Target, a terminase from a viral metagenome (possibly a single domain of it): MSSVSYEEIGTAAHIKRELVEAVNRQARQGPRDMGSIPIDRIEAIFTVGKQLRAIQQMPGWRVLEQIAVDCMRVGDLMLADDKDLPTARVRARSIAEFLAKIEASVLEGERANDFLQKKDQKAQTTSANPDELIDPRTKVIGK

Starting design, a 66-residue minibinder: SLAELQEEKFELEVKLLVMLPPVIYMPDNAGGAGRARVAELRAEANPYFIRLQEVEAMIEEEKRRQ

Predicted structure:
Amino acid sequence: MSSVSYEEIGTAAHIKRELVEAVNRQARQGPRDMGSIPIDRIEAIFTVGKQLRAIQQMPGWRVLEQIAVDCMRVGDLMLADDKDLPTARVRARSIAEFLAKIEASVLEGERANDFLQKKDQKAQTTSANPDELIDPRTKVIGK
Amino acid sequence: SLAELQEEKFELEVKLLVMLPPVIYMPDNAGGAGRARVAELRAEANPYFIRLQEVEAMIEEEKRRQ
């Protein structure tokens, strides 16, 4: 063990989420409102997020994350003088934003899935009431 | 083992990168106040950076034993 407590560092998954949140805070971006998005685009968002999550669960994804983080060269951020710090910033920012975009897309897909599940549950409840047979899903633009 | 050391290296690098967004996103022309802020942020991060340097040395030693 070392002089640094691993409880303070946290798990790799927790640390990755903190990196994504830090990047998003600096970029001043928030999640999209699912209610303002056409339903077939929400389904596409779900599909992309599901595909990316499947890739993330492959063993090679961890290796790619390690390579990307190594390429960010955190030592340059710690040691660079004024002349070299701008280059170190651009390198680290570009790679961090790439990783953050992937994770954000996965999370958005999960939100899209939650939205679709709530909409299906409401439709089932509405279909159980005969006086409400005018179901928007059967009369509105379909998938 | 080499795998354990490389995992520790990764965790330390990510910890440092979570601590450094104020450095990463600071304007390049922030002047003396910017330099002072960078020094403060680096000082907070330094214990993790020192451990990272130790782990990197251990990785190189383990590679020589192959």
């Amino acid at each position: 063990m070392s002089s640094v407590s691993y409880e303070e560092i946290g798990t790799a998954a927790h640390i990755k989420r903190e990196l994504v949140e830090a990047v998003n805070r600096q970029a001043r971006q928030g999640p999209r409102d699912m209610g303002s998005i056409p339903i077939d685009r929400i389904e596409a968002i779900f599909t992309v997020g599901k595909q990316l999550r499947a890739i993330q669960q492959m063993p090679g994804w961890r290796v790619l994350e390690q390579i990307a983080v190594d390429c960010m060269r955190v030592g340059d951020l710690m040691l660079a003088d004024d002349k070299d710090l701008p280059t170190a910033r651009v390198r680290a920012r570009s790679i961090a934003e790439f990783l953050a975009k992937i994770e954000a897309s996965v999370l958005e897909g999960e939100r899209a899935n939650d939205f679709l599940q709530k909409k299906d549950q409401k439709a089932q409840t509405t279909s159980a009431n005969p006086d409400e047979l005018i179901d928007p899903r059967t009369k509105v633009i379909g998938k | 083992s080499l795998a354990e050391l490389q995992e520790e290296k990764f965790e330390l690098e990510v910890k440092l990168l979570v601590m450094l967004p104020p450095v990463i996103y600071m304007p390049d022309n922030a002047g003396g106040a910017g330099r002072a802020r960078v020094a403060e942020l680096r000082a907070e991060a330094n214990p993790y950076f020192i451990r990272l340097q130790e782990v990197e040395a251990m990785i190189e030693e383990e590679k020589r034993r192959q």

The site was a mostly helical surface of the target. It combined nonpolar residues, including Ile15, Leu19, Val69, Met72, Val74, Leu77 and Met78, with charged ones such as Arg62, Asp70, Arg89 and Arg93. The binder met it with two helices and the loop between them. All structures and binding outcomes described here were computed, not measured.

Step 1, Q6E+N46R, left predicted affinity about where it was. Binder position 6, in the first helix, had no steady contact with the target as either Gln or Glu. In the second helix, Arg46 only grazed the target's Met78, as Asn46 had. Neither new charge found a partner, and the starting design remained the current lead.

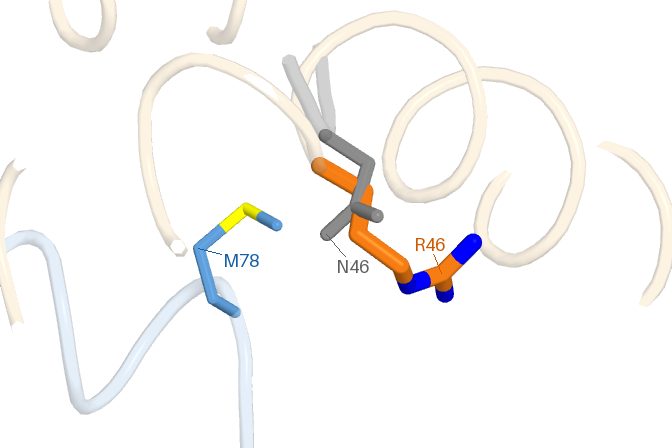
N46R beside target Met78, with the old side chain in gray, the new one in orange and the target in blue. In every panel, a dashed line is a polar contact in that particular model; the description keeps to bonds found in a majority of the models.

In step 2, L20V+P27M ranked lower. The binder's Leu20, in the first helix, had rested against target Leu77 and Met78, whereas the shorter valine scarcely reached Leu77. In the loop, Met27 lost proline's faint contact with target Arg89, and the backbone hydrogen bond from binder Val23 to that arginine also disappeared. Poorer nonpolar packing or a disturbed loop could have been responsible.

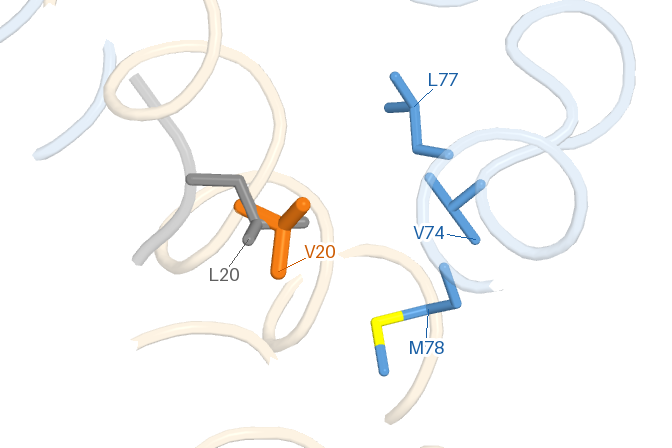
L20V with target Val74, Leu77 and Met78.

K9H+M26D, in step 3, was predicted to be harmless but brought no gain. His9 gave up the salt bridge that the binder's Lys9 had made with target Asp70. In the loop, Asp26 lost methionine's backbone hydrogen bond to target Arg89, and binder Asp28 lost its salt bridge to the same residue. These polar links seemed dispensable, perhaps because water competes well for such groups.

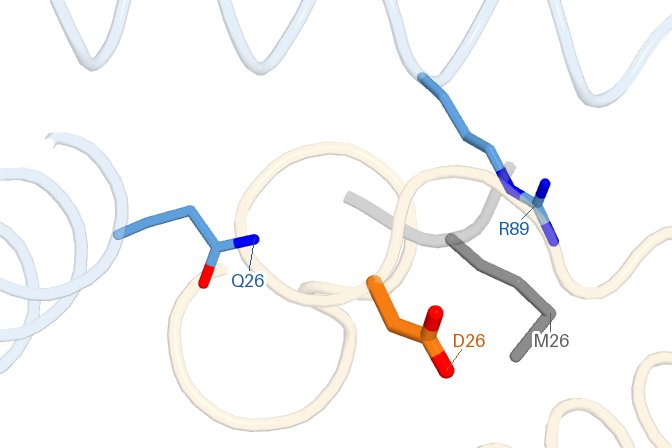
M26D with target Gln26 and Arg89.

Step 4 brought V18L+R51Y and no real change in rank. In the first helix, Leu18 kept valine's contact with target Glu18 but not the one with Leu19. In the second, Tyr51 let go of target Ser2 and Val4, which arginine had touched. Those contacts apparently counted for little.

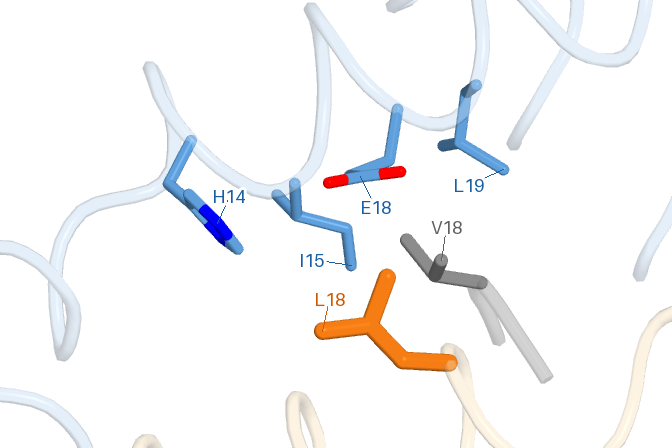
V18L with target His14, Ile15, Glu18 and Leu19.

With L20V+P27Q in step 5, predicted affinity decreased. Val20 again fell short of target Met78 and hardly met Leu77. Gln27 kept a light touch on target Arg89, although binder Met26 lost its backbone hydrogen bond there. The shared valine made lost packing at position 20 a likely cause, but both steps had also removed Pro27, which may have shaped the loop.

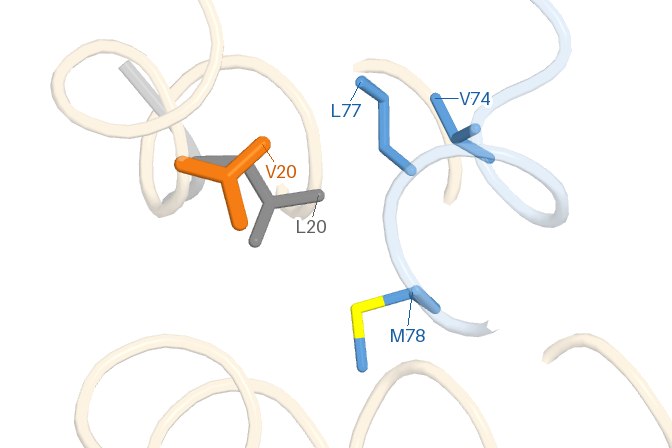
L20V against target Val74, Leu77 and Met78.

Step 6, L20F+R42Q, produced a large predicted loss. Phe20 still lay against target Leu77 and Met78, but binder Ile24 lost its contact with Leu77, possibly through crowding by the ring. From the second helix, Arg42 had hydrogen-bonded to the target backbone at Leu77, Met78 and Ala80, a good use of a long cationic side chain. The shorter, neutral glutamine missed Ala80. Either mutation, or both, could have caused the drop.

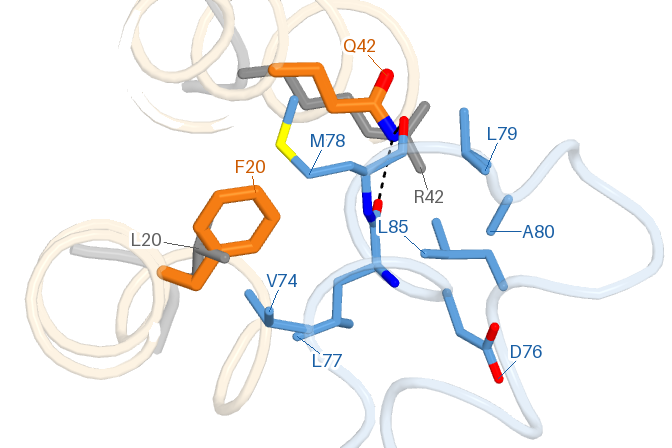
R42Q and L20F with target Val74, Asp76, Leu77, Met78, Leu79, Ala80 and Leu85.

In step 7, Q6E+P21T ranked higher and became the current lead. Glu6 still had no steady partner, and Thr21 sat against target Ala22 just as proline had. New packing appeared elsewhere, between binder Glu11 and target Ile15 and between binder Val23 and target Leu85. Removing a proline may have let the first helix settle differently. Since Q6E had shown no benefit in step 1, P21T was the likelier contributor, though it was never tested alone.

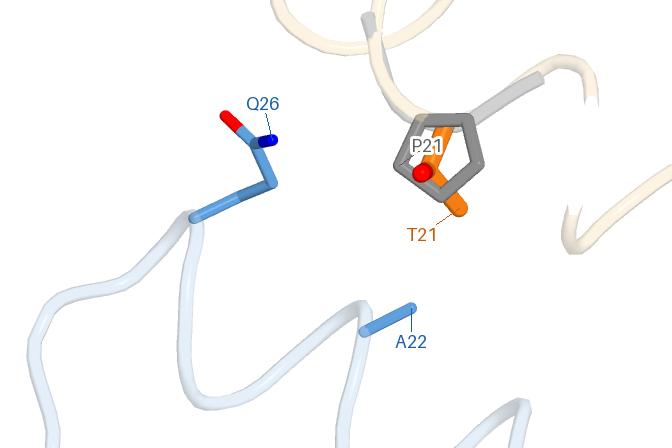
P21T with target Ala22 and Gln26.

E6D+E7D in step 8 made little difference to the ranking and was not kept. Both mutations shortened acidic side chains early in the first helix. Asp6 brushed target Gln66, while Asp7 preserved the salt bridge that Glu7 made with target Arg62. Either length of acid could evidently reach that arginine.

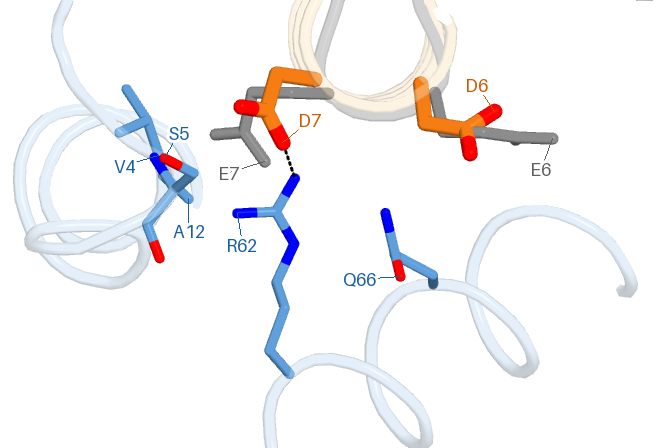
E7D and E6D with target Val4, Ser5, Ala12, Arg62 and Gln66.

Predicted affinity increased with L17F+V23I in step 9, and this design became the current lead. The binder's Leu17 had touched target Met72 and Val74. Phe17 kept Met72 and, in place of Val74, reached Leu19, Val23, Ala92 and Ala96, a nonpolar pocket well suited to a broad aromatic ring. Binder Glu13 picked up Val74, while Thr21 left target Ala22. Ile23 retained valine's packing on target Leu85 and its backbone hydrogen bond to Arg89. The contacts pointed to Phe17 as the main contributor, although the mutations were not separated.

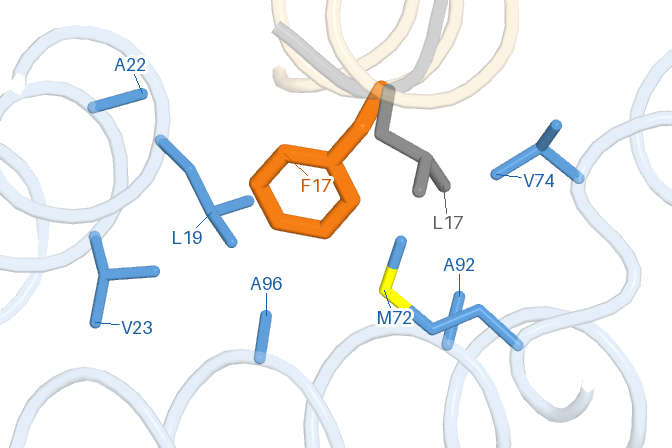
L17F with target Leu19, Ala22, Val23, Met72, Val74, Ala92 and Ala96.

Step 10, E7I+R42Y, was predicted to be harmful. Ile7 could not replace the salt bridge to target Arg62 and only skimmed Gln66. Tyr42 still leaned on target Met78, but its hydroxyl bonded to the backbone only at Leu77, leaving Met78 and Ala80 without arginine's hydrogen bonds. Polar interactions had been lost in both helices, so the cost could not be assigned to one.

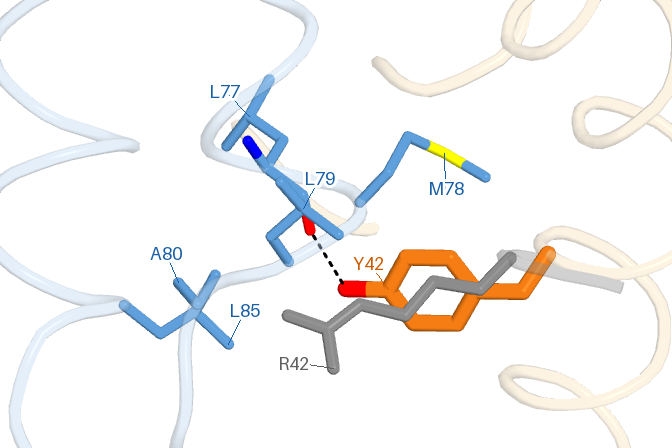
R42Y with target Leu77, Met78, Leu79, Ala80 and Leu85.

E7R+F17K ranked far worse in step 11. Arg7 put a positive charge where an acid had paired with target Arg62, and made no steady contact. Lys17 kept only target Met72 from the pocket that phenylalanine had filled. Trading the ring for a charged chain in nonpolar surroundings was probably costly, and the charge reversal at position 7 may have added to it.

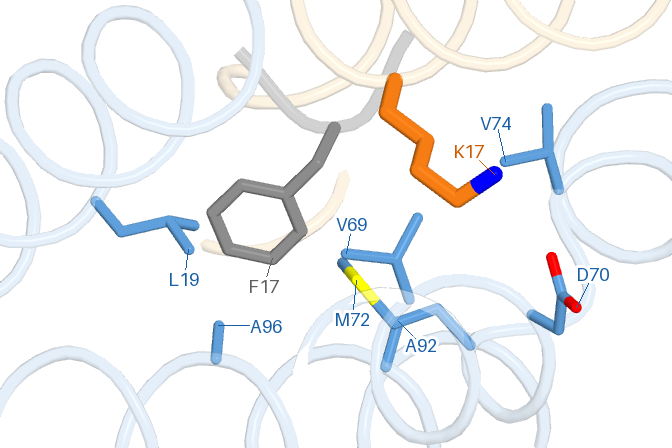
F17K with target Leu19, Val69, Asp70, Met72, Val74, Ala92 and Ala96.

In step 12, R35G+R42K ranked about level with the current lead, which stayed in place. Gly35, in the second helix, gave up arginine's contact with target Asp82 at no evident cost. Lys42 reproduced the hydrogen bonds to the target backbone at Leu77, Met78 and Ala80, along with the packing on Met78. A long, positively charged donor therefore seemed sufficient there.

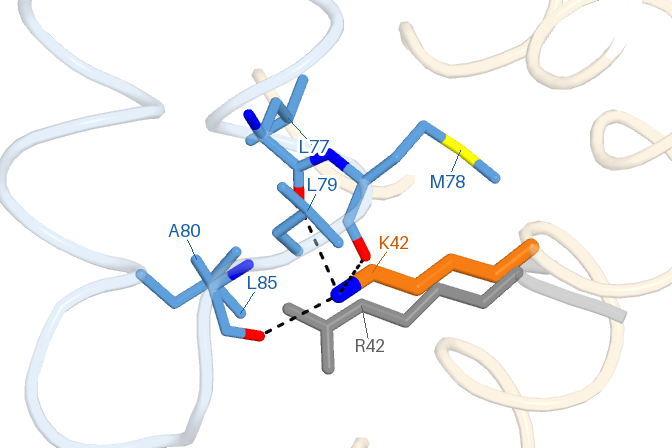
R42K with target Leu77, Met78, Leu79, Ala80 and Leu85.

Step 13 paired F17Y+R42Y and gave a predicted loss. Tyr17 occupied much the same pocket as phenylalanine, losing target Val23 while adding Val74 and Arg93, but it carried a hydroxyl into a largely nonpolar space. Tyr42 once more bonded to the target backbone only at Leu77. Both were plausible liabilities.

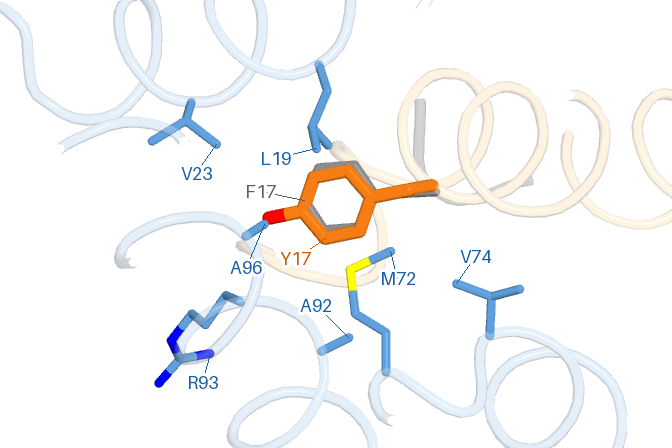
F17Y with target Leu19, Val23, Met72, Val74, Ala92, Arg93 and Ala96.

In step 14, F17Y+M26D also ranked lower. Tyr17 again lost target Val23 and touched Arg93. Asp26, like Met26 in the current lead, only grazed target Arg89, and binder Asp28 lost its salt bridge there. Because M26D and that same loss had been tolerated in step 3, albeit in an earlier design, suspicion fell mainly on the tyrosine's hydroxyl.

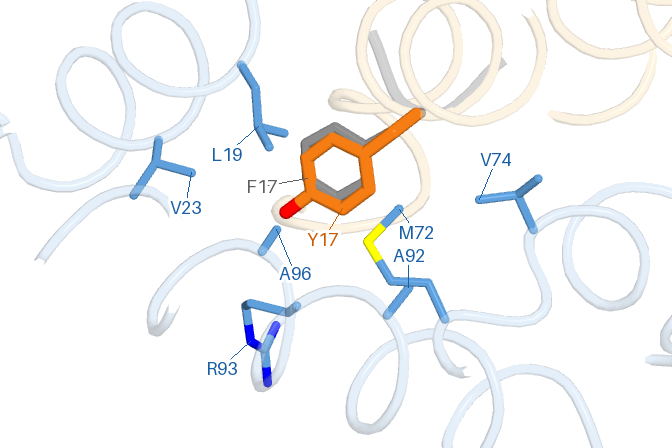
F17Y among target Leu19, Val23, Met72, Val74, Ala92, Arg93 and Ala96.

V14A+I24M decreased predicted affinity in step 15. In the first helix, Val14 had packed against target Ile15, Leu19 and Val69, but alanine reached only Ile15. Met24 kept isoleucine's contacts with target Leu77 and Arg93 and added Ala92. Meanwhile, binder Phe17 shifted away from target Leu19 and Val23 toward Val69, Arg73 and Val74. The smaller side chain at 14, the more flexible one at 24, or both may have unseated the ring.

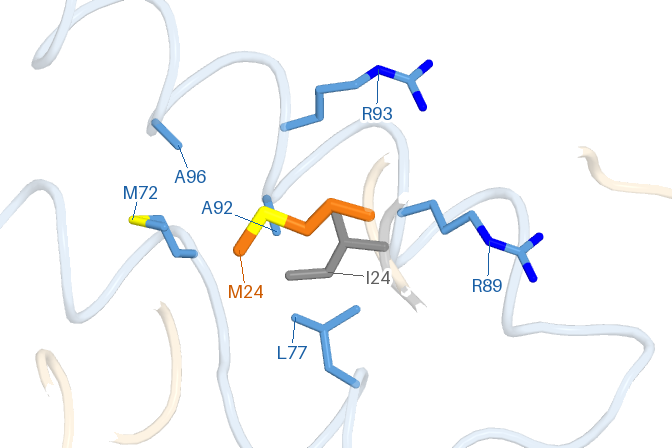
I24M with target Met72, Leu77, Arg89, Ala92, Arg93 and Ala96.

Step 16, F10I+R42Y, ranked worse. The binder's Phe10 had spread across target Ile15, Arg62, Glu65, Gln66 and Val69. The smaller isoleucine lost Arg62 and Glu65, and binder Glu7 lost its salt bridge to Arg62. Tyr42 again lacked the backbone hydrogen bonds to target Met78 and Ala80. Every design with R42Y had ranked lower, but each carried another mutation that could also have been harmful.

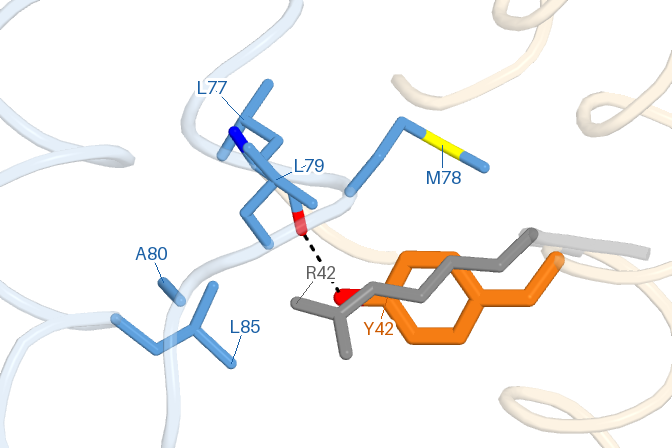
R42Y beside target Leu77, Met78, Leu79, Ala80 and Leu85.

The best design overall was the lead from step 9, carrying Q6E+L17F+P21T+V23I. It ranked far higher than the start, and its interface was predicted with confidence.

Final design: SLAELEEEKFELEVKLFVMLTPIIYMPDNAGGAGRARVAELRAEANPYFIRLQEVEAMIEEEKRRQ

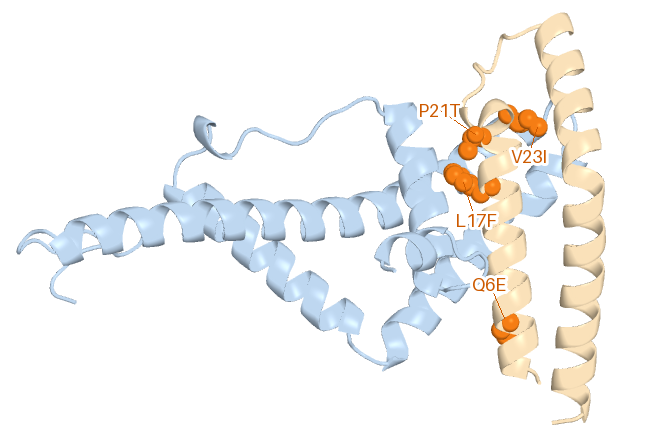
The whole final complex, with the target in pale blue, the binder in pale orange and the side chains that differ from the start as orange spheres.

Against this target, the predictions favored a run of nonpolar side chains along the binder's first helix. Position 17 did best with phenylalanine in the pocket formed by target Leu19, Val23, Met72, Ala92 and Ala96. Binder Phe10 and Val14 covered target Ile15 and Val69, binder Leu20 lay on target Leu77 and Met78, and binder Ile23 and Ile24 packed on target Leu85 and Leu77 while their backbones bonded to Arg89 and Arg93. Threonine appeared preferable to proline at binder position 21.

Among polar contacts, the predictions favored arginine or lysine at binder position 42, reaching the target backbone at Leu77, Met78 and Ala80, and an acid at position 7 facing target Arg62. Binder positions 6, 9, 18, 26, 35, 46 and 51 tolerated the replacements tried.

The changes to avoid, inferred throughout from paired mutations, were a charge or hydroxyl at binder position 17, smaller side chains at 10, 14 or 20, glutamine or tyrosine at 42, and loss of the acid at 7. Phenylalanine at 20, methionine at 24 and replacements for Pro27 also appeared only in designs that ranked lower.